# Fitting a minibinder to an HTH cro/C1-type domain

The surface covered by this binder is mostly oily. It belongs to an HTH cro/C1-type domain-containing protein, whose helices bring phenylalanine, leucine, isoleucine and valine side chains together in a broad patch. Beside the patch runs the target's C-terminal tail, with its aspartates and exposed backbone.

Target sequence: MLLFRLSDARLFASMKYYRDEAFLQKFGEQLRNIRKGKGFSQEDLANECGLPPSQIGRMERGQLNTAISYLPLIAKILKVPVKQLIDFD

Starting minibinder, 64 residues: EPPDAGMTLEEVIAKIIEILEEFERKGLASRELLDFARSYKERNADSDRKIRNLFRLLVIFRAQ

The predicted pose of the binder on its target:
């Protein structure tokens, strides 16, 4: 039995492919503020995390293209609780 | 439309835990994030915002 309608399928597709450039820009700004407050350059933070040199810059510009594991790793290197990375409006 | 639209905070937390448990089984998740979600007790506007931010990031990461 088919349990969804066209509007339901559109909703599920929206959840699966959600991308919000404004939201990702806000996340990038929060990361930038924390990094700068801790005195890390983008390159130094990337190196400490074992990430490609440009990765932090891309994240800060809202160009997220990598795995979820970066959030706790970044928090660990920056010595902040992971919840601080998600504390933005 | 944000993926948390129309969801209560409790529904969002439950889905976060579900996603993070899936990621943990695949070696992709942070134990710290999972512990944060499981132990989350605060019920105010600030905590709601942080939890919904986490959910949105997880949905984006899951799609990649």
């Amino acid at each position: 039995m088919l349990l969804f309608r066209l509007s339901d399928a559109r909703l599920f597709a929206s959840m699966k492919y959600y991308r919000d450039e404004a939201f990702l820009q806000k996340f990038g700004e929060q990361l930038r503020n924390i990094r700068k407050g801790k005195g890390f350059s983008q390159e130094d933070l990337a190196n400490e995390c074992g990430l490609p040199p440009s990765q932090i810059g891309r994240m800060e510009r809202g160009q997220l293209n990598t795995a979820i594991s970066y959030l706790p790793l970044i928090a660990k290197i920056l010595k902040v609780p992971v919840k601080q990375l998600i504390d933005f409006d | 439309e944000p993926p948390d639209a129309g969801m209560t905070l409790e529904e969002v937390i439950a889905k976060i835990i579900e996603i993070l448990e899936e990621f943990e089984r695949k070696g992709l998740a942070s134990r710290e994030l999972l512990d944060f979600a499981r132990s989350y007790k605060e019920r105010n506007a600030d905590s709601d915002r942080k939890i919904r931010n986490l959910f949105r990031l997880l949905v984006i990461f899951r799609a990649q």

The binder has three helices. The third lies across the patch and meets the tail, the second rests near target V82, K83 and I86, and the first touches target I68. Both chains have an F23, so watch which is meant.

Every structure and binding outcome here is predicted, and nothing has been measured. Each step makes one or more substitutions in the working design, meaning the best design so far, and is judged against it.

## Helix 3, the hydrophobic patch and the acidic tail

The first step changes L to Q at position 57 of the binder, and in the prediction this seems to hurt binding badly. L57 sits in helix 3, against the rings of target F23 and F27. With glutamine there, no reliable bound arrangement emerges. Glutamine is similar in size, but its amide needs hydrogen-bond partners, and the likely problem is burying it among aromatic rings that offer it little. L57 stays.

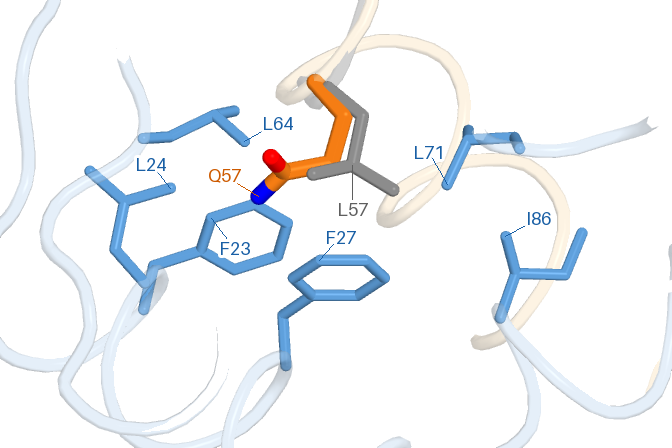
L to Q at position 57, overlaid on the earlier pose, with the old side chain in gray, the new one in orange and target residues, including F23 and F27, in blue. Throughout, dashed lines are the polar contacts of just the one model drawn; the description keeps to bonds found in a majority of the models.

Next comes R to K at position 49, probably a neutral change for predicted binding. From the early part of helix 3, R49 forms salt bridges with target D87 and D89, hydrogen-bonds to the backbone of F88 and lies along F88 and D89. Lysine keeps only the contact and salt bridge with D89. A long, positive side chain that reaches the tail appears to be enough, but with nothing gained, the working design keeps arginine.

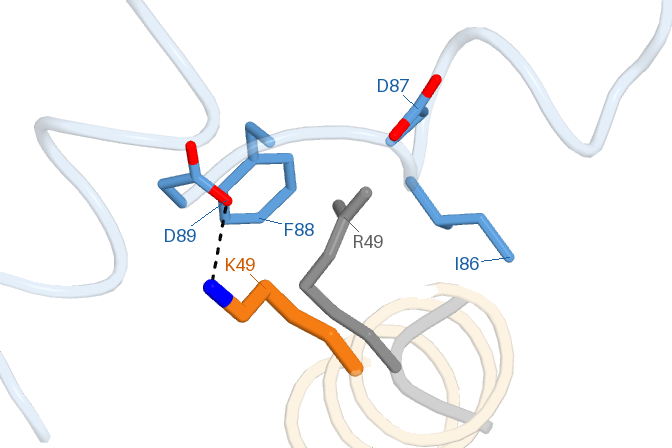
R to K at position 49, beside target D87, F88 and D89.

Changing R to S at position 49 makes the modelled binder bind the target worse. Serine is short and uncharged, and it only grazes target I86, F88 and D89. Binder K50 picks up a salt bridge with target D87, while binder L54 loses touch with target I86. Read alongside the lysine result, this suggests that reach and charge matter at 49 itself, and that a neighbor cannot fully stand in. The serine is dropped.

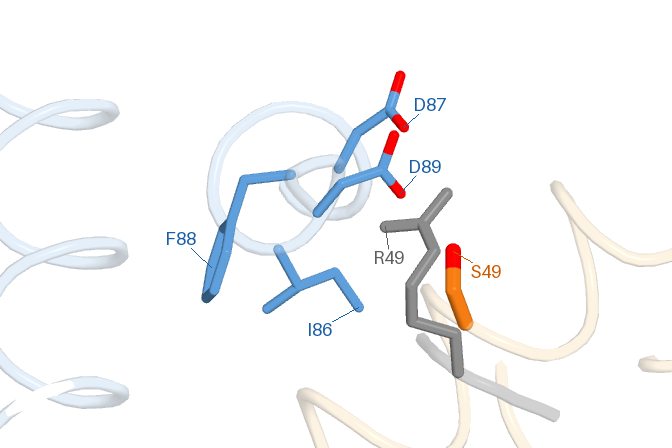
R to S at position 49, with target I86 through D89.

The next step pairs R to Y at position 56 with Q to Y at position 64, after which the predicted affinity is lower. In helix 3, Y56 leans on target F23 as the arginine does. At the binder's C-terminus, Q64 rests against target N65, whereas Y64 just brushes target L64. The binder also shifts, losing the hydrogen bond from its R49 to target F88 and the contact from its L54 to target I86. The bulky rings may be unsettling the fit at the tail, though neither can be blamed alone. Neither is kept.

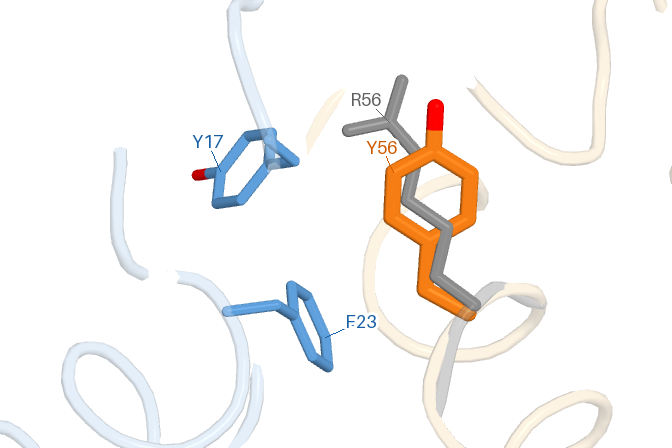
R to Y at position 56 near target Y17 and F23, with the old binder overlaid on the new pose.

## The loop between helices 1 and 2

With L to E at position 28, computed binding surpasses that of the working design. This loop residue makes only glancing contact with target I68 and S69, both before and after, so the contacts do not explain the gain. One possibility is that a charged side chain suits this rim of the interface better than a leucine with little to bury itself against. E28 joins the working design.

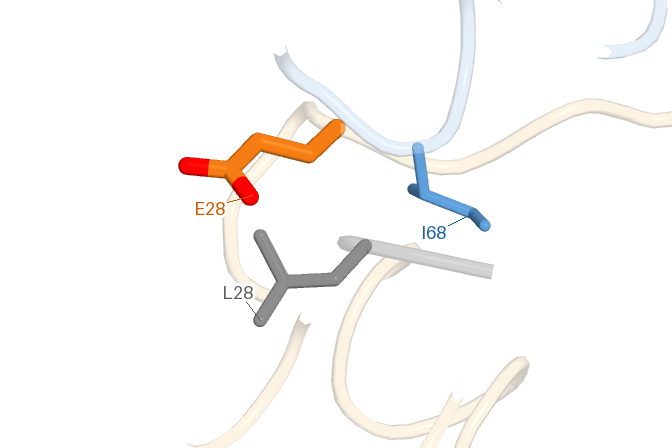
L to E at position 28, next to target I68.

## The middle of helix 3

If you change N to D at position 53, predicted binding goes down sharply. N53 nestles among target F23, I86 and F88 and hydrogen-bonds to the backbone of I86 and F88. The aspartate variant has no dependable placement on the target. Aspartate has nearly the same shape as asparagine, but it cannot donate a hydrogen bond, and it brings a negative charge close to an acidic tail. Either difference could account for the loss, and N53 stays.

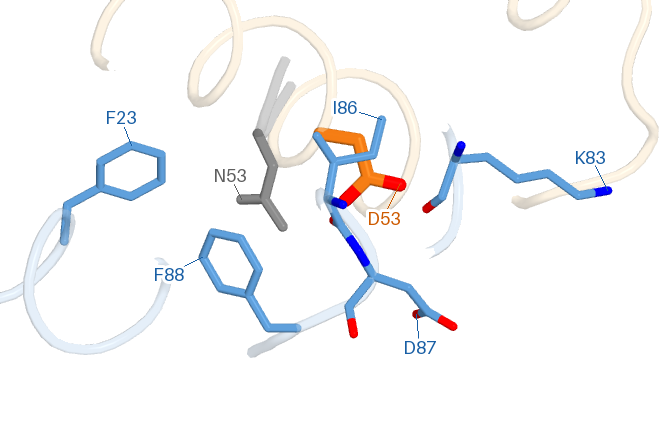
N to D at position 53, overlaid on the earlier pose near target F23, I86, D87 and F88.

Trying N to L at position 53 also seems, in the prediction, to do severe harm to binding. Again the binder finds no convincing seat. Leucine is uncharged and might be expected to suit the hydrophobic neighbors, so charge repulsion cannot explain both results. What aspartate and leucine both lack is the amide, which points to its hydrogen bonds with the target backbone as the feature that matters. The working design keeps asparagine.

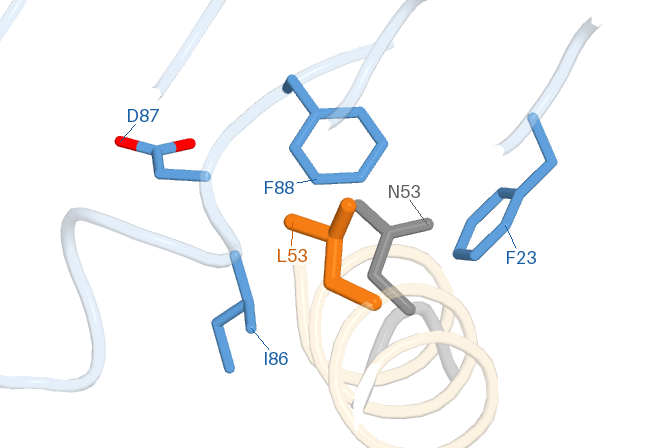
N to L at position 53, overlaid on the earlier pose near target F23, I86 and F88.

One residue along, L to V at position 54 gives what is predicted to be a much worse binder. Valine still touches target I86, as leucine does, but binder N53 no longer nestles against I86, and a new salt bridge from binder K50 to target D87 does not rescue the design. These are small changes for so large a drop. Valine is shorter and less at home in a helix, so it may disturb the way this stretch presents N53. L54 is retained.

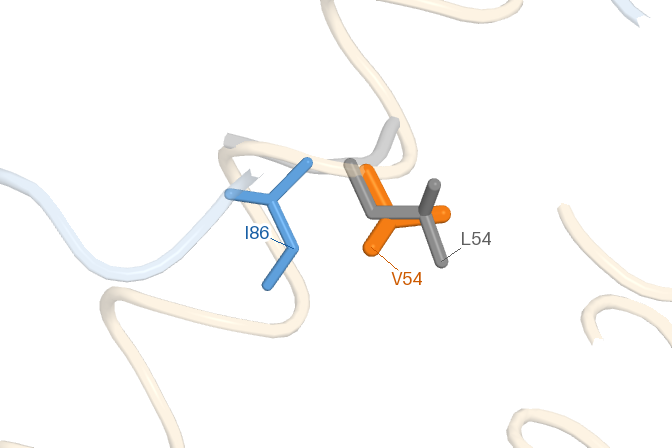
L to V at position 54 beside target I86, with the old binder overlaid on the new pose.

## The target-facing sides of helices 2 and 3

Substituting E to P at position 32 is expected to make the design bind the target better. In the working design E32 lies against target P72, and proline keeps that same contact. The explanation may lie in the backbone, since position 32 is at the beginning of helix 2, where proline is well tolerated and can stiffen the chain. Its nonpolar ring may also be a better neighbor for the target's proline. P32 is carried forward along with E28.

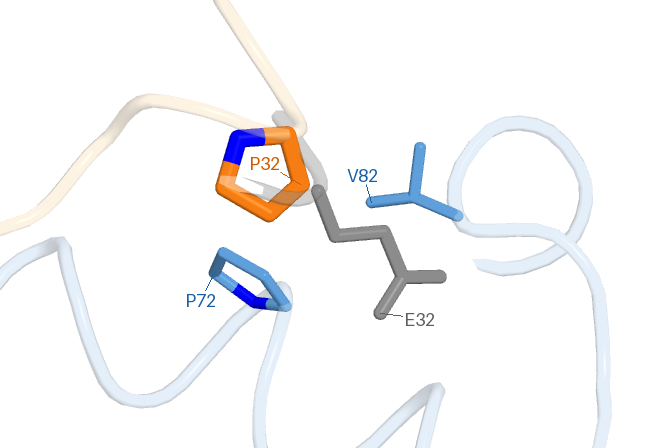
E to P at position 32, with target P72 and V82.

The following step combines R to P at position 49 with L to A at position 57, and afterward the computed affinity is far lower. No trustworthy complex is predicted. Proline removes the charge that R49 offers target D87 and D89 and may distort helix 3, while alanine is probably too small to fill leucine's place against target F23 and F27. Earlier steps show that both positions are sensitive, but this one cannot separate their effects. Both substitutions are discarded.

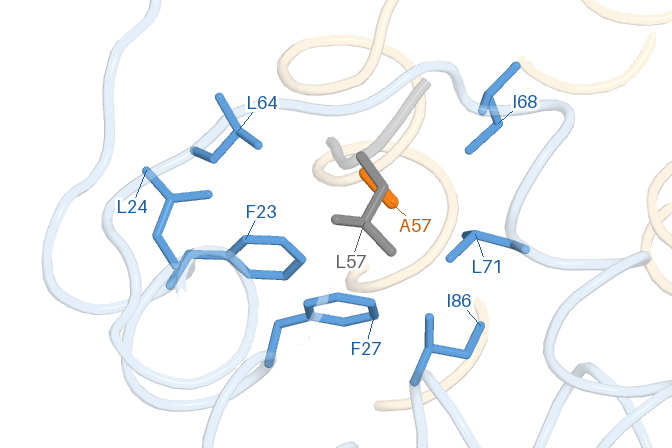
L to A at position 57, among target residues including F23, F27 and L71.

With S to V at position 30 and L to F at position 33 together, predicted binding exceeds that of the working design. In helix 2, L33 touches target I68, P72 and V82, and the larger phenylalanine keeps these while reaching L71 too. In the loop, S30 has no lasting contact, and valine just skims target I68 and P72.

Nearby, binder E28 now settles against target S69 and hydrogen-bonds to its side chain and backbone, while binder P3, R56 and V59 let go of target Y18. Fuller packing around the new ring is a plausible source of the gain, but the substitutions arrive together and neither can take the credit alone. V30 and F33 both enter the working design.

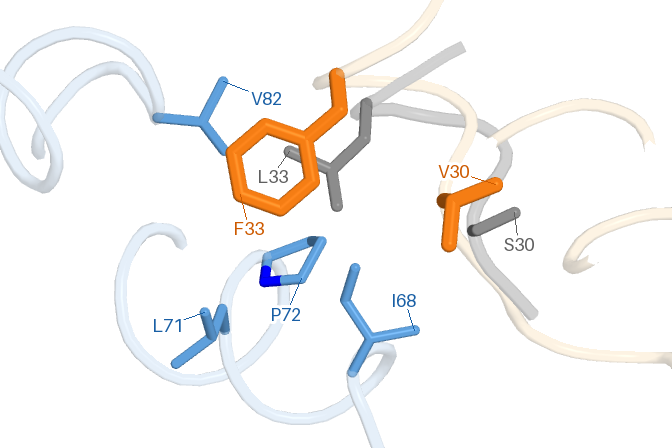
L to F at position 33 and S to V at position 30, with target I68, L71, P72 and V82.

## The start of helix 3 and the connecting loops

If you change D to E at position 46, modelled binding stays put. In the starting design this helix 3 aspartate lies near the like charge of target D87, but in the working design it has no stable contact with the target, and neither does glutamate. Lengthening the side chain while keeping its charge apparently changes little. D46 remains.

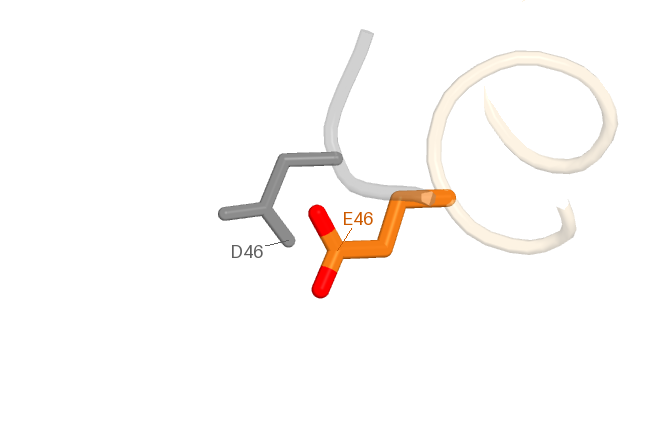
D to E at position 46, with no target residue close enough to draw.

Back in the loop before helix 2, V to W at position 30 seems to hurt predicted binding a great deal. Tryptophan makes firmer contact than valine, pressing against target S69 and P72, but the whole binder shifts. Binder F23 and E28 come away from target I68, and E28 loses its hydrogen bond to the backbone of target S69. Elsewhere, binder P3 and R56 meet target Y18, and binder V59 meets target M15. The large ring probably wedges the binder out of a better fit, so that a local gain in contact costs its neighbors theirs. V30 stays.

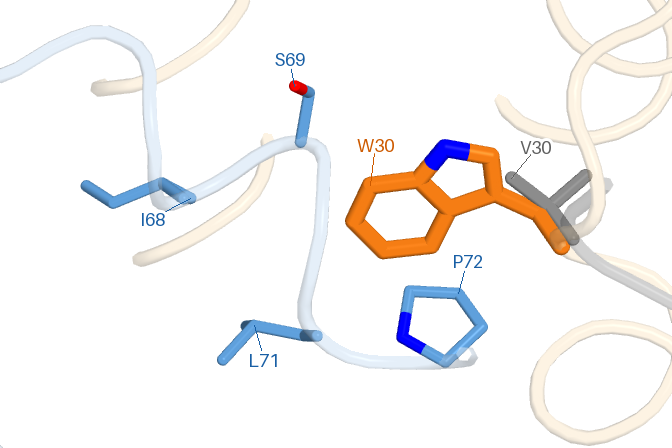
V to W at position 30 near target I68, S69, L71 and P72, with the old binder overlaid on the new pose.

In the loop after helix 2, Y to F at position 40 is probably neutral, going by the prediction. The substitution removes a hydroxyl from a ring that has no consistent contact with the target in either form. Binder I60 gains a contact with target D20 and binder L57 loses one with target L71, with no evident net effect. The working design keeps Y40.

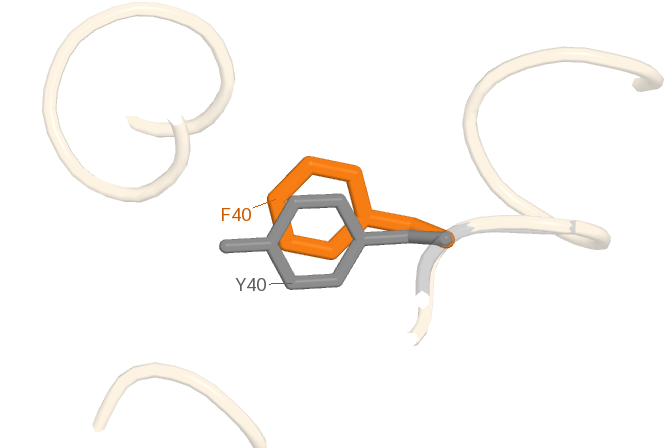
Y to F at position 40, with no target residue near enough to show.

## Helix 1 and the N-terminus

Changing K to E at position 26 leaves the design binding about the same in the model. Neither side chain engages the target steadily from this spot on helix 1, which is presumably why even a reversal of charge passes unnoticed. K26 is kept.

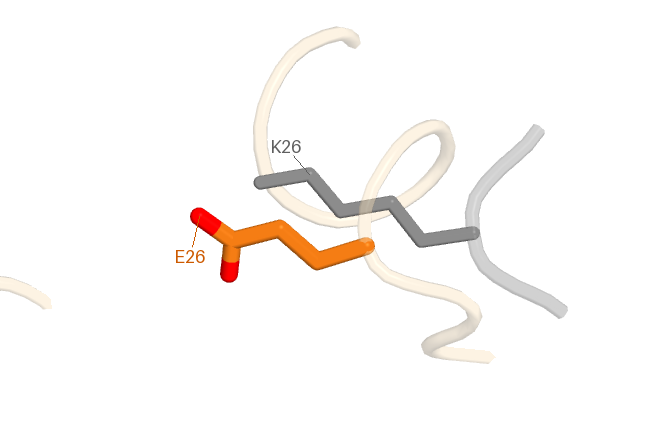
K to E at position 26, with no target residue within drawing range.

After E to P at position 1, the expected affinity is essentially unchanged. Glutamate makes only faint contact with target R19, and proline has no steady partner. Opposite charges can attract, but a passing encounter at the end of a chain probably contributes little. E1 stays in place.

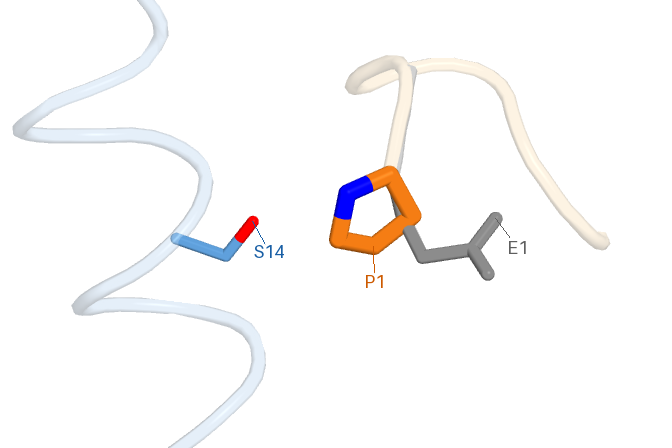
E to P at position 1 near target S14, with the old binder overlaid on the new pose.

## The C-terminal turns of helix 3

With I to V at position 60, predicted binding resembles that of the working design. I60 rests on target F23 and L24. Valine, one carbon smaller, keeps only L24, and binder F33 also loses its contact with target I68. This part of the patch seems to accept a smaller hydrophobic residue, though there is no advantage in it, and I60 is retained.

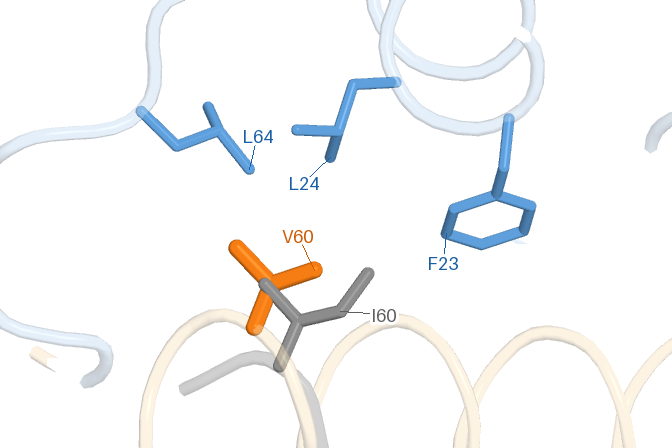
I to V at position 60, with target F23, L24 and L64.

## The whole interface

The best design overall carries L to E at position 28, S to V at position 30, E to P at position 32 and L to F at position 33. It is predicted to bind far better than the starting design, and its interface is modelled with confidence. All of its substitutions lie in the first loop and the beginning of helix 2, leaving helix 3 as it began.

Final sequence: EPPDAGMTLEEVIAKIIEILEEFERKGEAVRPFLDFARSYKERNADSDRKIRNLFRLLVIFRAQ

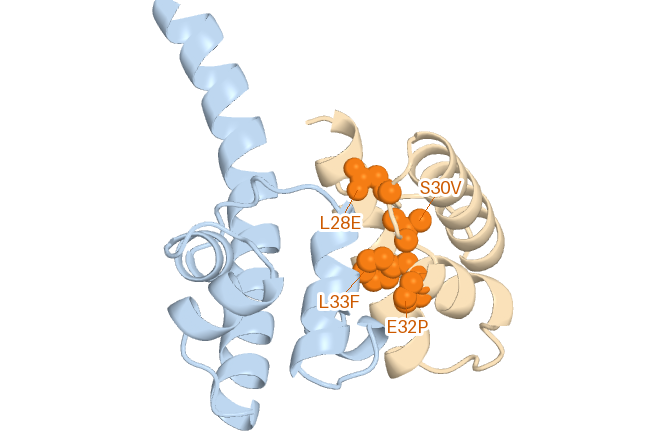
The final complex, with the target in pale blue, the binder in pale orange and the side chains that differ from the start as orange spheres.

For this target, the predictions favor a hydrophobic helix face with a well-placed polar anchor. On the binder, that means leucine at 57 against target F23, F27 and L71, leucine at 54 against target I86, and asparagine at 53 to hydrogen-bond with the backbone of the target's tail. Position 49 calls for a long, positive side chain to meet the tail's negative charge, and arginine and lysine serve about equally. Position 60 accepts isoleucine or valine. Binder F23, F36, L58 and F61 complete the hydrophobic face, though no step tests them.

Around target I68, S69, L71 and P72, the predictions favor a binder with glutamate at 28, proline at 32, and the combination of valine at 30 with phenylalanine at 33. The substitutions tried at binder positions 1, 26, 40 and 46 make little difference. The choices to avoid, by these predictions, are a polar residue like glutamine at 57, loss of the amide at 53, valine at 54, a short uncharged residue at 49, the pair of tyrosines at 56 and 64, and a side chain as bulky as tryptophan at 30.